One methionine stands out on this face of the target. It sits on a helix, long, greasy and exposed, and five different side chains of the starting binder rest against it. Around it the surface changes character quickly: a glutamate and a threonine further along the same helix, a patch of arginines to one side, a proline in a nearby loop. A good binder has to satisfy all of these at once.

The target is the toxin RelE from Mycobacteriales, a bacterial protein that stops growth by cutting messenger RNA. The binder is a nanobody, a single antibody domain that grips mainly with three loops, CDR1, CDR2 and CDR3. Every structure and every outcome described here is computed, not measured, so whether any of these designs truly binds is unknown. Residues are numbered sequentially along each chain.

Target sequence: MTTKDRPYHVDVAGSARRDLRRPSGKIAMAIIEFITGPLAENPQRLSKVLRGELAAYRSARRGDYRVLFRIDDDKHAIVIVAIDHRAQIYRPR
Starting nanobody: QVQLVESGGGLVQAGGSLRLSCAASGFTITTALMYWYRQAPGKEREWVAAILILIDMTEYADSVKGRFTISRDNAKNTVYLQMNSLKPEDTAVYYCYVVYGRRYWGQGTQVTVSA

Predicted complex (target, then binder):
């Protein structure tokens, strides 16, 4: 293992903070534990790059939830921008 | 390096109170999810409480709800567990726990509640 074994700092945007308040506290605990643990340890391995205009963003899955984030390599940080329930189906925007 | 150091345990009579502390180093608790767990002799470690500092929420196991309060002091990088109305069933080693990439446990502090 190289010097890149240190976990990424976790920054959470206001939108993602609001998203985290919607599920039960126990669900929020599981999502935050995933973010601060495995995702922060290896964000590239545990996520997929999004397509098109969102190519700067990545999506990671934890249970029924998806975590939308970007990597800020200069700060060795991940910035969480949205958390969504994957089972919810949006109508066309 | 991440370290968690618990303190404040001891012997107390049923109905009494104790306040546990968990001093954290190697990371800042302000964006953390911090937990208290406990383990009674011959039993599996069980979750007690959590503080989701980022979103200002707390969660408790049903067995302690209303009696225990988790809190923090960001300036001291410390999490607390206020334990009131203690019962003999609360006797255990209490551990502070965090996930910061890897999982980190404190050394534990013994709480003994006599009848």
């Amino acid at each position: 293992m190289t010097t890149k074994d240190r976990p990424y700092h976790v920054d959470v945007a206001g939108s993602a903070r609001r998203d985290l308040r919607r599920p039960s506290g126990k669900i929020a605990m599981a999502i935050i534990e995933f973010i601060t643990g495995p995702l922060a340890e290896n964000p590239q391995r545990l996520s997929k790059v999004l397509r098109g205009e969102l190519a700067a963003y990545r999506s990671a899955r934890r249970g029924d939830y998806r975590v939308l984030f970007r990597i800020d390599d200069d700060k060795h940080a991940i910035v969480i921008v949205a958390i969504d329930h994957r089972a919810q189906i949006y109508r066309p925007r | 390096q991440v370290q968690l150091v618990e303190s404040g345990g001891g012997l107390v009579q049923a109905g009494g109170s104790l306040r546990l502390s968990c001093a954290a180093s190697g990371f800042t608790i302000t964006t953390a999810l911090m937990y208290w767990y406990r383990q009674a002799p011959g039993k599996e470690r069980e979750w007690v409480a959590a503080i989701l500092i980022l979103i200002d929420m707390t969660e408790y196991a049903d067995s302690v709800k209303g009696r225990f309060t988790i809190s923090r002091d960001n300036a001291k990088n410390t999490v607390y567990l206020q334990m009131n109305s203690l019962k003999p069933e609360d006797t255990a080693v209490y551990y502070c726990y965090v996930v910061y990439g890897r999982r980190y446990w404190g050394q534990g502090t013994q709480v003994t509640v006599s009848a």

The methionine is the target's Met29. In the starting model it is covered by the nanobody's Leu33 and Tyr35 from CDR1, Trp47 from the framework, and Ala50, Leu52 and Glu59 from CDR2. Nearby, CDR2's Leu54 and Ile55 lie over the target's Val12, Arg17, Leu20 and Arg21, while CDR3 runs past Glu33, Thr36 and Pro7. This starting design is the first reference. Each variant is compared with the reference of the moment, which is replaced only when a variant is predicted to do better.

Problem: Can CDR2 and CDR3 both take more polar side chains? This variant combines isoleucine 55 to tyrosine with tyrosine 97 to asparagine. Ile55 packs on the target's Arg17, Leu20 and Arg21, and its backbone hydrogen-bonds to Arg21. Tyr97, in CDR3, only grazes Glu33.

Solution: The pair is predicted to bind much more weakly. The model finds no placement it trusts, so the new contacts can't be read. Ile55 had far more to lose than Tyr97, and a bulky ring may not fit where a compact greasy side chain did, but the two changes are not separated here.

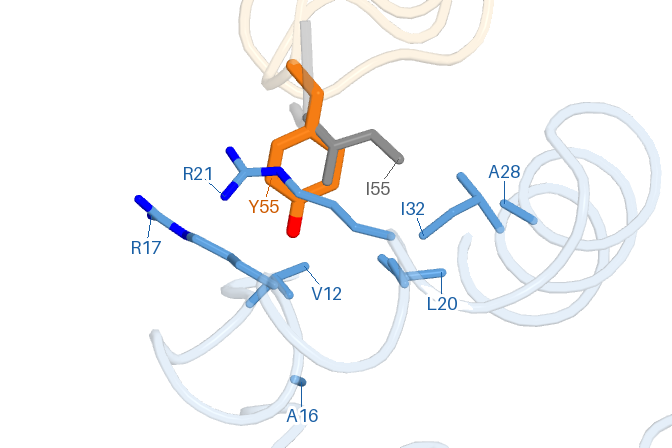
Isoleucine 55 to tyrosine on the nanobody, old side chain in gray and new one in orange, near the target's Arg17, Leu20 and Arg21 in blue. Dashes in these pictures mark polar contacts in a single prediction; the text goes by what most predictions agree on, which may be fewer bonds.

Problem: What happens if two CDR positions both gain greasy bulk? Here leucine 54 becomes phenylalanine and glycine 101 becomes leucine. Leu54, in CDR2, packs on the target's Val12 and Arg17. Gly101, in CDR3, has no side chain, but its backbone pairs with the backbone of Thr36.

Solution: This variant is predicted to be strongly deleterious, again without a reliable pose. Both changes add volume at a close contact, which probably crowds the interface, though the blame can't be divided between them.

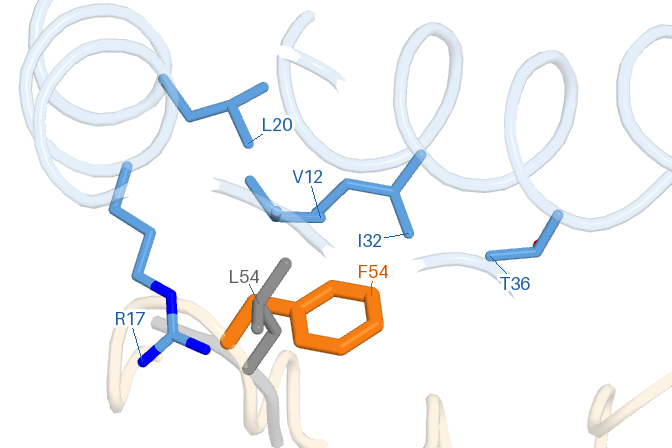
Leucine 54 to phenylalanine, near the target's Val12, Arg17 and Ile32.

Problem: Would a much smaller side chain suit position 101? The changes are tyrosine 97 to phenylalanine, which removes a hydroxyl from a residue that only grazes Glu33, and glycine 101 to serine, at the spot where the backbone bonds to Thr36.

Solution: The variant is predicted to bind more weakly, though its pose is readable. Ser101 keeps the backbone bond to Thr36, packs on Pro7 and Glu41, and adds a hydrogen bond to Glu41. Phe97 has no steady contact with the target, and Leu52 no longer packs on Met29. The local gains at Ser101 therefore don't explain the result; the lost cover over Met29 may be part of it.

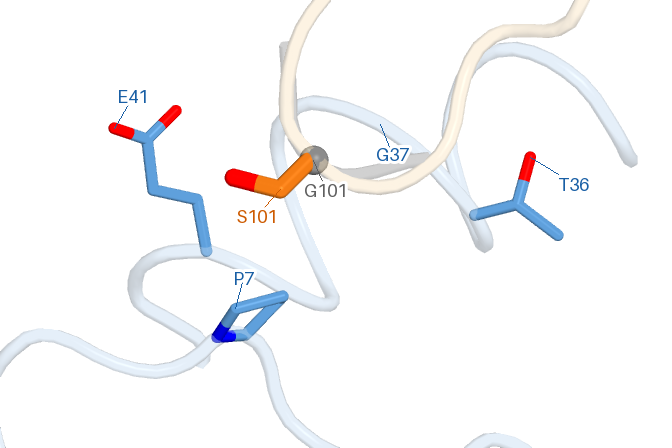
Glycine 101 to serine, near the target's Pro7, Thr36 and Glu41.

Problem: Can CDR2 tolerate a proline while CDR3 takes a branched side chain? This variant joins isoleucine 55 to proline with glycine 101 to valine. Ile55 offers both greasy packing on Arg17, Leu20 and Arg21 and a backbone hydrogen bond to Arg21; Gly101 offers its backbone bond to Thr36.

Solution: It is predicted to bind far more weakly, and no dependable pose emerges. Proline is smaller than isoleucine and stiffens the backbone, while valine adds bulk where there was none. Either could do harm, and the pair can't say which does more.

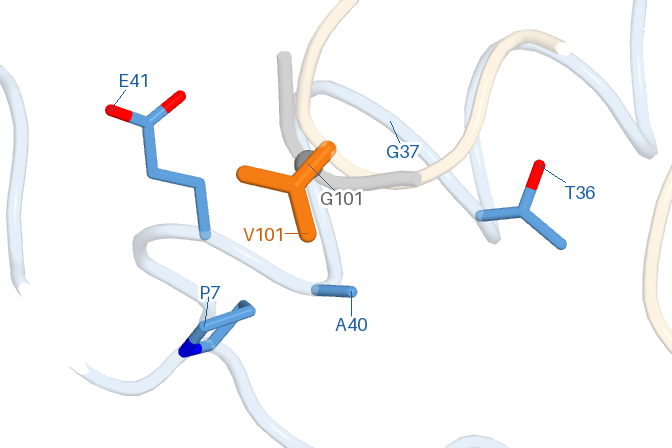
Glycine 101 to valine, near the target's Pro7, Thr36 and Glu41.

Problem: The target's Glu41 lies close to CDR3, so could a positive charge there help? Glycine 101 becomes arginine, and in CDR2 glutamate 59 becomes aspartate, one carbon shorter. Glu59 packs on Gly25 and Met29; Gly101 bonds through its backbone to Thr36.

Solution: The combination is predicted to be severely deleterious, with no trustworthy pose to inspect. A long arginine may simply be too large beside Thr36, and the shorter aspartate may reach Met29 less well, but these remain guesses while the two travel together.

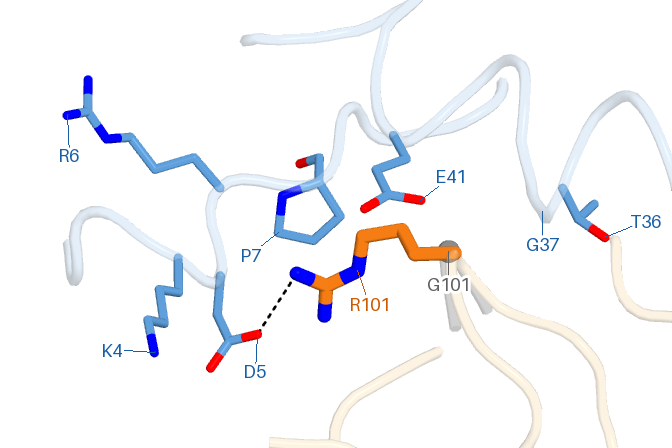
Glycine 101 to arginine, near the target's Pro7, Thr36 and Glu41.

Problem: Can polar groups replace part of the cover over Met29? Leucine 33 becomes tyrosine and glutamate 59 becomes glutamine. Leu33 packs on the target's Met29, Ile32 and Glu33, and Glu59 packs on Gly25 and Met29.

Solution: Predicted binding is much weaker. Tyr33 now packs on Ile32 and Thr36, and Gln59 only skims Gly25. Ala50 and Leu52 also lose Met29, and Val99 loses its backbone bond to Thr36. There are gains, with Leu54 on Val10, Ile55 on Val12 and a salt bridge from the nanobody's Arg103 to Glu33, yet they don't compensate. The likeliest reading is that uncovering Met29 is costly.

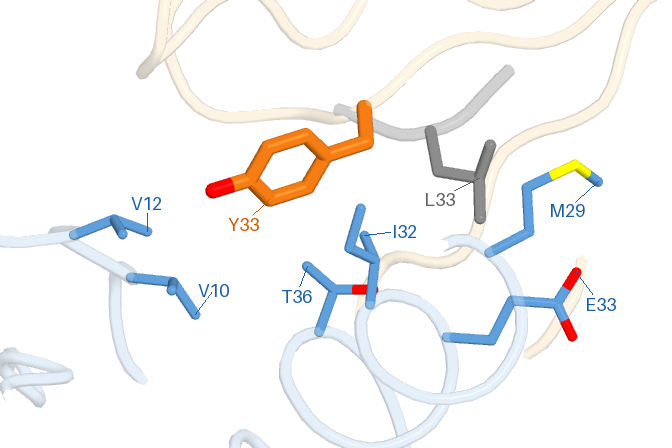
Leucine 33 to tyrosine, near the target's Met29, Ile32 and Glu33.

Problem: What does arginine at position 101 do when nothing else changes? This variant carries only glycine 101 to arginine, replacing the residue whose backbone bonds to Thr36.

Solution: Alone, the change is still predicted to be strongly deleterious, and the pose is again unreliable. Arginine here is therefore enough to spoil the prediction without any help from position 59. Its size is the probable trouble, since the nearby Glu41 should have welcomed its charge.

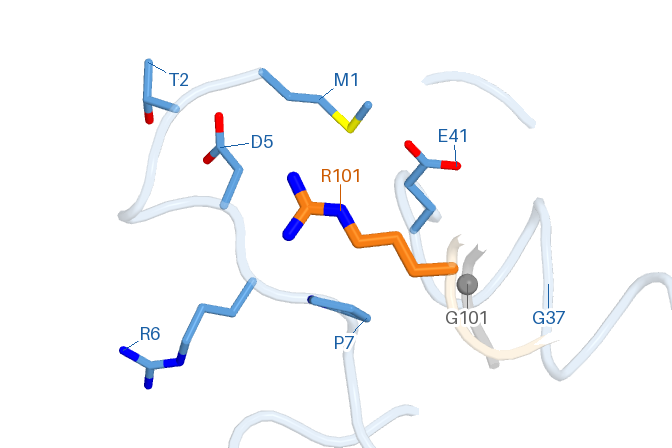
Glycine 101 to arginine as a single change, near the target's Pro7 and Glu41.

Problem: Does the residue facing the target's Pro7 need to be aromatic? Tyrosine 100, in CDR3, packs on that proline. The single change is tyrosine 100 to glutamate.

Solution: The variant is predicted to bind more weakly. Glu100 makes only slight contact with Pro7 and Thr36. Proline packs well against flat aromatic rings, and a charged, flexible side chain is probably a poor substitute.

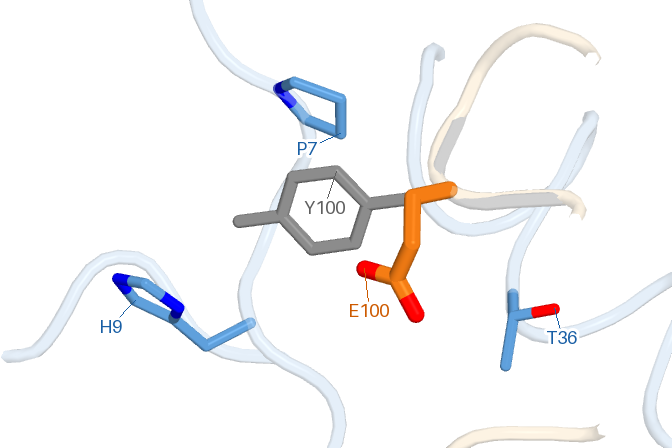
Tyrosine 100 to glutamate, near the target's Pro7 and Thr36.

Problem: Can two small polar adjustments improve the edges of the site? Threonine 31, in CDR1, becomes asparagine, and valine 99, in CDR3, becomes threonine. Thr31 lightly touches the target's Val10 and Thr36. Val99 packs on Glu33 and hydrogen-bonds through its backbone to Thr36.

Solution: Together they are predicted to be deleterious. Asn31 gains a side-chain hydrogen bond to the backbone of Val10, while Thr99 keeps the backbone bond to Thr36 but loses its packing on Glu33. That lost packing may outweigh the new bond, though the pair leaves this open.

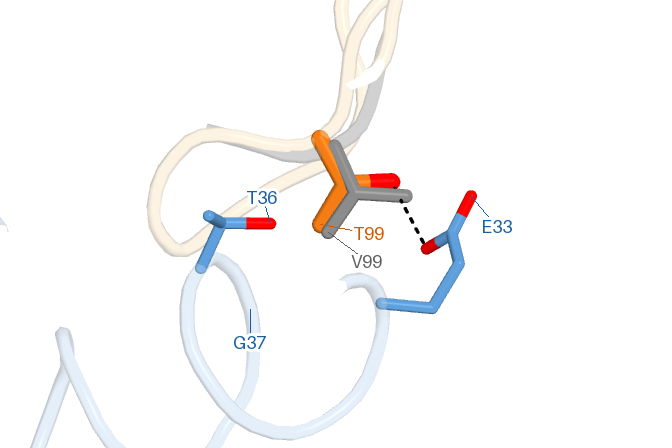
Valine 99 to threonine, near the target's Glu33 and Thr36.

Problem: What if two residues at the rim are exchanged? Methionine 57, in CDR2, becomes threonine, and arginine 102, in CDR3, becomes tyrosine. Met57 makes light contact with the target's Gly25, and Arg102 does the same with Glu41.

Solution: The variant is predicted to be neutral, so the reference stays. Thr57 packs on Gly25, and Tyr102 touches Glu41 as lightly as before. Elsewhere Glu59 gains packing on Lys26 while Ile55 loses Arg17. Neither original side chain was doing much, which fits the small effect.

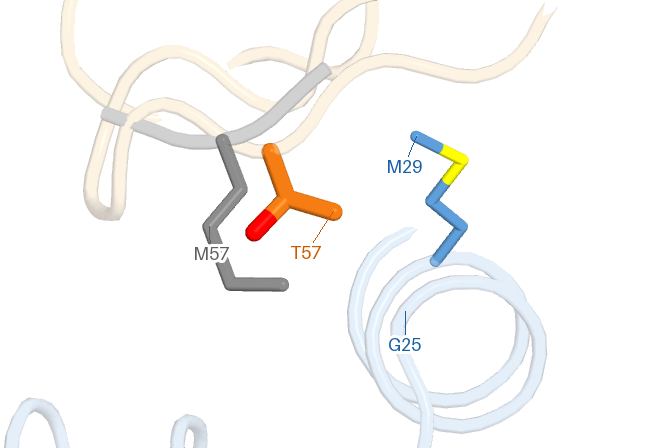
Methionine 57 to threonine, near the target's Gly25 and Met29.

Problem: Can CDR1 cover Met29 with different rings? This variant has leucine 33 to tyrosine and tyrosine 35 to histidine. Leu33 packs on the target's Met29, Ile32 and Glu33; Tyr35 packs on Met29 and hydrogen-bonds to Glu33.

Solution: Binding is predicted to be far weaker, and the model can't settle on a pose. Both changes put a more polar side chain near the greasy Met29, a plausible reason for the damage, but their shares can't be told apart.

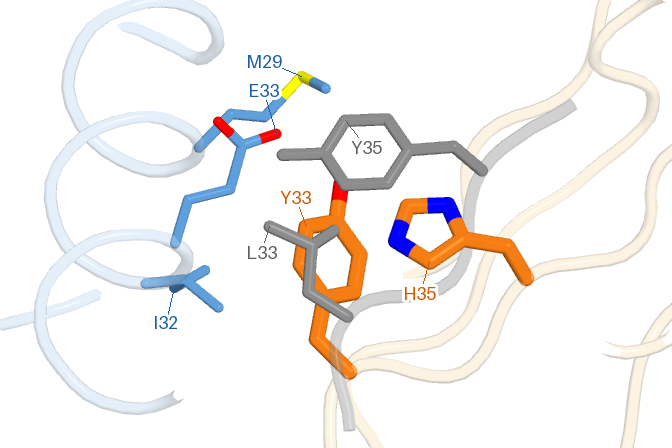
Leucine 33 to tyrosine and tyrosine 35 to histidine, near the target's Met29, Ile32 and Glu33.

Problem: Could one long charged side chain and one larger ring extend the reach of the loops? Methionine 57 becomes arginine and tyrosine 100 becomes tryptophan. Met57 just meets the target's Gly25, and Tyr100 packs on Pro7.

Solution: The pair is predicted to bind more tightly, and both changes carry forward into a new reference. Arg57 hydrogen-bonds through its side chain to the backbone of Pro23. Trp100 packs on both Pro7 and Thr36. A larger aromatic surface suits a proline, and a long polar side chain can reach exposed backbone, but the credit belongs to the pair.

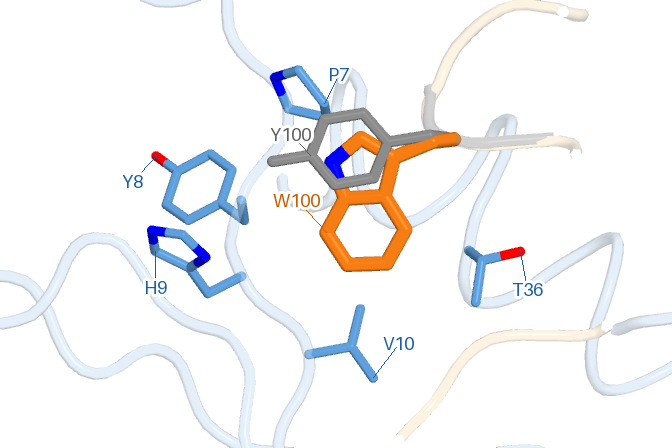
Tyrosine 100 to tryptophan, near the target's Pro7 and Thr36.

Problem: Does phenylalanine fit position 54 in this new setting? Leucine 54 becomes phenylalanine and valine 99 becomes serine. In the reference, Leu54 packs on the target's Val12 and Arg17, with a backbone hydrogen bond to Arg17. Val99 packs on Glu33, with a backbone bond to Thr36.

Solution: The variant is predicted to be strongly deleterious. Phe54 packs on Val12, Ile32 and Thr36 but gives up both contacts with Arg17. Ser99 keeps only its backbone bond, and Thr31 loses its hydrogen bond to the backbone of Val10. The larger ring seems to move the loop away from Arg17, while the small serine leaves less to pack on Glu33.

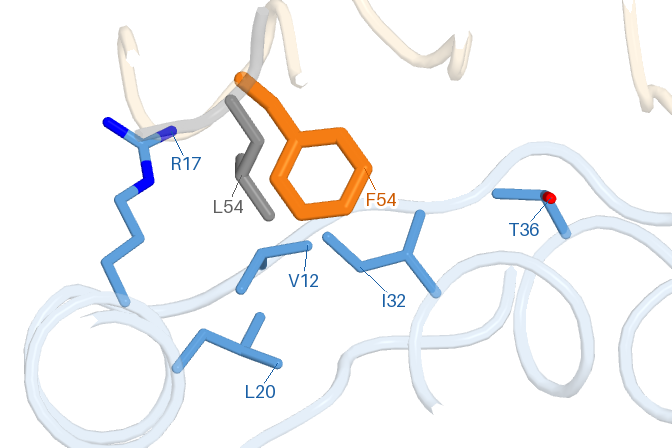
Leucine 54 to phenylalanine in the updated reference, near the target's Val12, Arg17 and Ile32.

Problem: Is leucine the best greasy side chain over the centre of the helix? The only change is leucine 52 to methionine, in CDR2. Leu52 packs on the target's Ala28, Met29 and Ile32.

Solution: This variant is predicted to bind more tightly, and methionine 52 joins the reference. Met52 packs on the same three residues. Two contacts elsewhere disappear: Thr31's bond to the backbone of Val10 and Trp100's packing on Pro7. The contact list doesn't explain the gain; methionine's flexibility may let it settle better against a greasy surface.

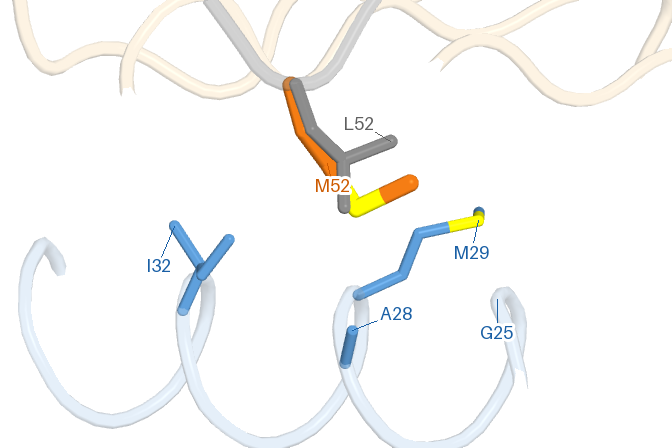
Leucine 52 to methionine, near the target's Ala28, Met29 and Ile32.

Problem: Does the shape of the greasy side chain at position 54 matter if its size stays the same? Leucine 54 becomes isoleucine and tyrosine 97 becomes phenylalanine. Leu54 packs on the target's Val12 and Arg17 and bonds through its backbone to Arg17. Tyr97 slightly touches Glu33.

Solution: The predicted effect is neutral, and neither change is kept. Ile54 holds Val12 but loses Arg17, and Phe97 touches Glu33 no more than tyrosine did. Similar size and greasiness probably explain why so little shifts.

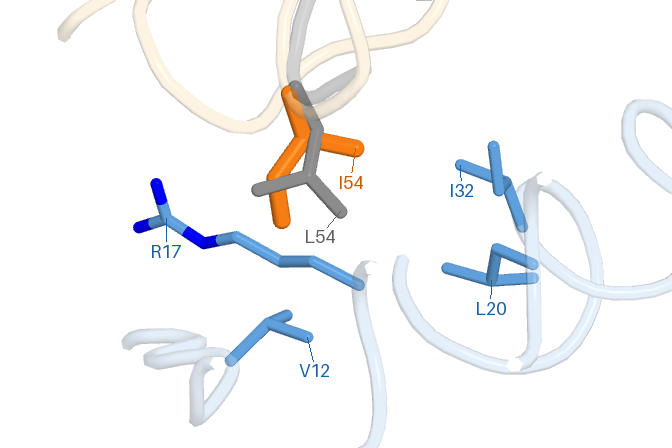
Leucine 54 to isoleucine, near the target's Val12 and Arg17.

Problem: Can small polar changes at opposite edges tighten the grip? Threonine 31 becomes serine and arginine 102 becomes lysine. Thr31 brushes the target's Val10 and Thr36, and Arg102 brushes Glu41.

Solution: The pair is predicted to bind more tightly and becomes part of the reference. Ser31 hydrogen-bonds to His9 and to the backbone of Val10, and Lys102 forms a salt bridge with Glu41. Leu33 trades Met29 for Glu33, Leu54 trades Arg17 for Val10, Ile55 loses Arg21 packing, and the backbone of Asp56 bonds to Arg21. New polar contacts at both edges plausibly help, though neither change is tested alone.

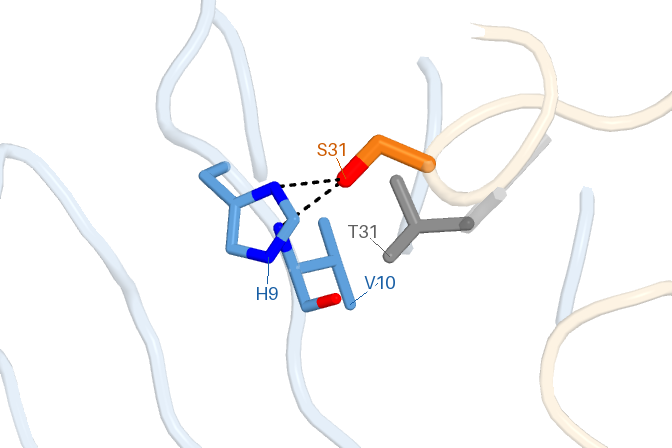
Threonine 31 to serine, with the old nanobody laid onto the new pose, near the target's His9 and Val10.

Problem: Is there room for a large ring next to Ser31? The single change is alanine 32 to tyrosine, in CDR1. Ala32 has only a faint contact with the target's Thr36.

Solution: The variant is predicted to bind more weakly. Tyr32 does pack on Thr36, and Leu33, Leu54 and Ile55 recover Met29, Arg17 and Arg21. But Ser31 loses His9, Leu33 loses Glu33 and Leu54 loses Val10. The bulk of tyrosine probably disturbs its neighbours more than its own contact repays.

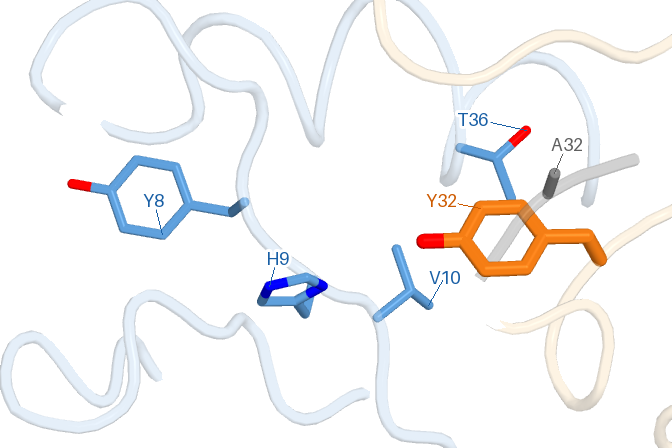
Alanine 32 to tyrosine, near the target's His9, Val10 and Thr36.

Problem: Could histidine make use of the space around position 101? Glycine 101 becomes histidine, with no other change. Gly101 contributes its backbone bond to Thr36.

Solution: This is predicted to be deleterious, even though the new residue is busy. His101 packs on the target's Pro7 and Ala40, hydrogen-bonds to the backbone of Tyr8 and keeps the Thr36 bond. Meanwhile Ser31 loses both of its hydrogen bonds, and Leu33 swaps Glu33 for Met29. The added bulk may be paid for at the other edge.

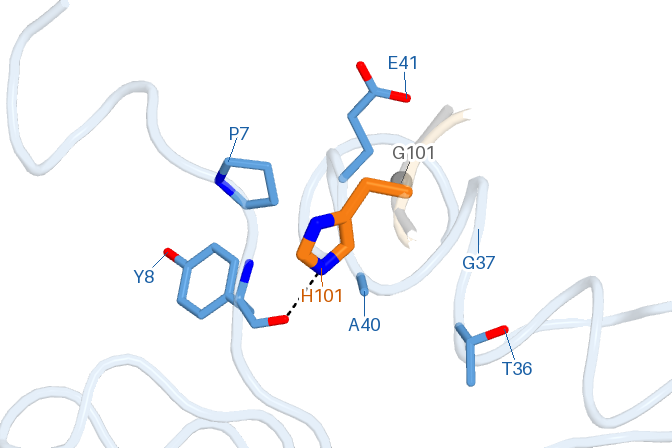
Glycine 101 to histidine, near the target's Pro7, Tyr8 and Ala40.

Problem: Would the largest greasy ring cover more of the target from position 54? Leucine 54 becomes tryptophan. Leu54 packs on the target's Val10 and Val12, and its backbone bonds to Arg17.

Solution: The variant is predicted to bind more weakly, despite wider contact. Trp54 keeps all of those interactions and adds Leu20, Ile32, Ile35 and Thr36. Yet Ser31 loses His9, Leu33 loses Glu33 and Trp47 loses Met29. Local contact clearly isn't the whole story; so large a ring may push other parts of the interface out of place.

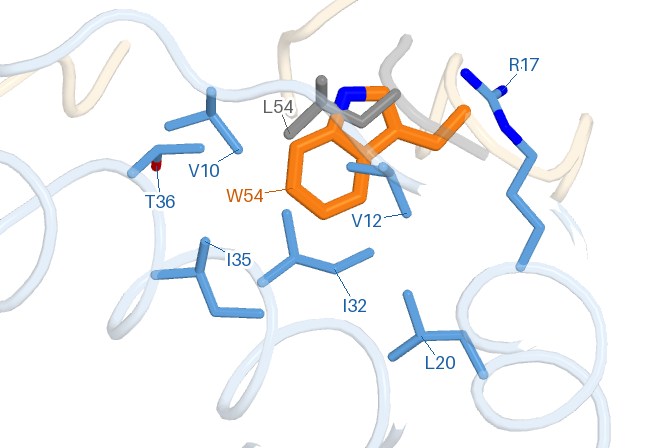
Leucine 54 to tryptophan, near the target's Val10, Val12, Leu20 and Ile32.

The best design overall is therefore the reference that came from the serine 31 and lysine 102 pair. It differs from the start by threonine 31 to serine, leucine 52 to methionine, methionine 57 to arginine, tyrosine 100 to tryptophan and arginine 102 to lysine. It is predicted to bind far more tightly than the starting design, and its modelled interface is confident.

Final nanobody: QVQLVESGGGLVQAGGSLRLSCAASGFTITSALMYWYRQAPGKEREWVAAIMILIDRTEYADSVKGRFTISRDNAKNTVYLQMNSLKPEDTAVYYCYVVWGKRYWGQGTQVTVSA

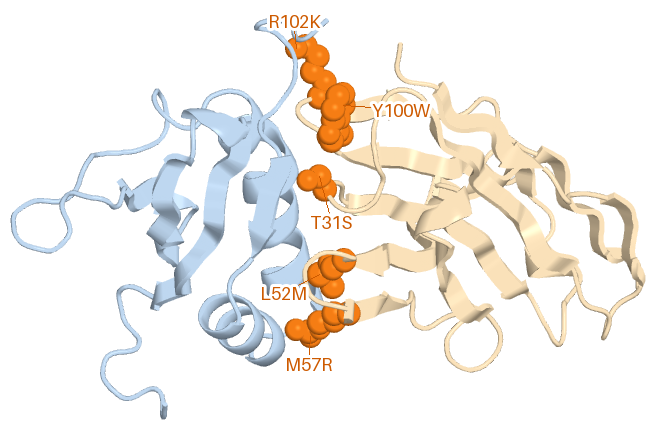
The whole final complex, with the target in pale blue, the nanobody in pale orange and the side chains that differ from the start as orange spheres.

What does this target want from a binder? The predictions favor a greasy core over Met29 and its neighbours Ala28 and Ile32. Position 52 carries much of this, and methionine there is the one improvement shown by a single change. Leucine at 33 looks worth keeping, since both variants with tyrosine there fare much worse, though each carries a second change.

Beside that core, position 54 favors a medium-sized greasy side chain: isoleucine is neutral alongside another change, tryptophan alone is worse, and phenylalanine fares badly in two pairs. Isoleucine 55 is best left over Arg17 and Leu20, with the caution that its replacements were only tried in company.

In CDR3, position 100 favors an aromatic side chain against Pro7. Glutamate alone is worse, and tryptophan appears in an improving pair. Position 101 favors glycine, whose backbone meets Thr36: every replacement tried is worse, and arginine and histidine are worse on their own. Valine 99 also seems worth keeping, because both polar replacements come in weaker variants.

At the rim, the predictions favor polar side chains that find a partner: serine 31 for His9 and the backbone of Val10, arginine 57 for the backbone around Pro23, and lysine 102 for Glu41. Each arrived with another change, so its own share is uncertain. What to avoid is bulk at 32, 54 and 101, even when it brings new contacts, because those contacts can come at the expense of others across the interface.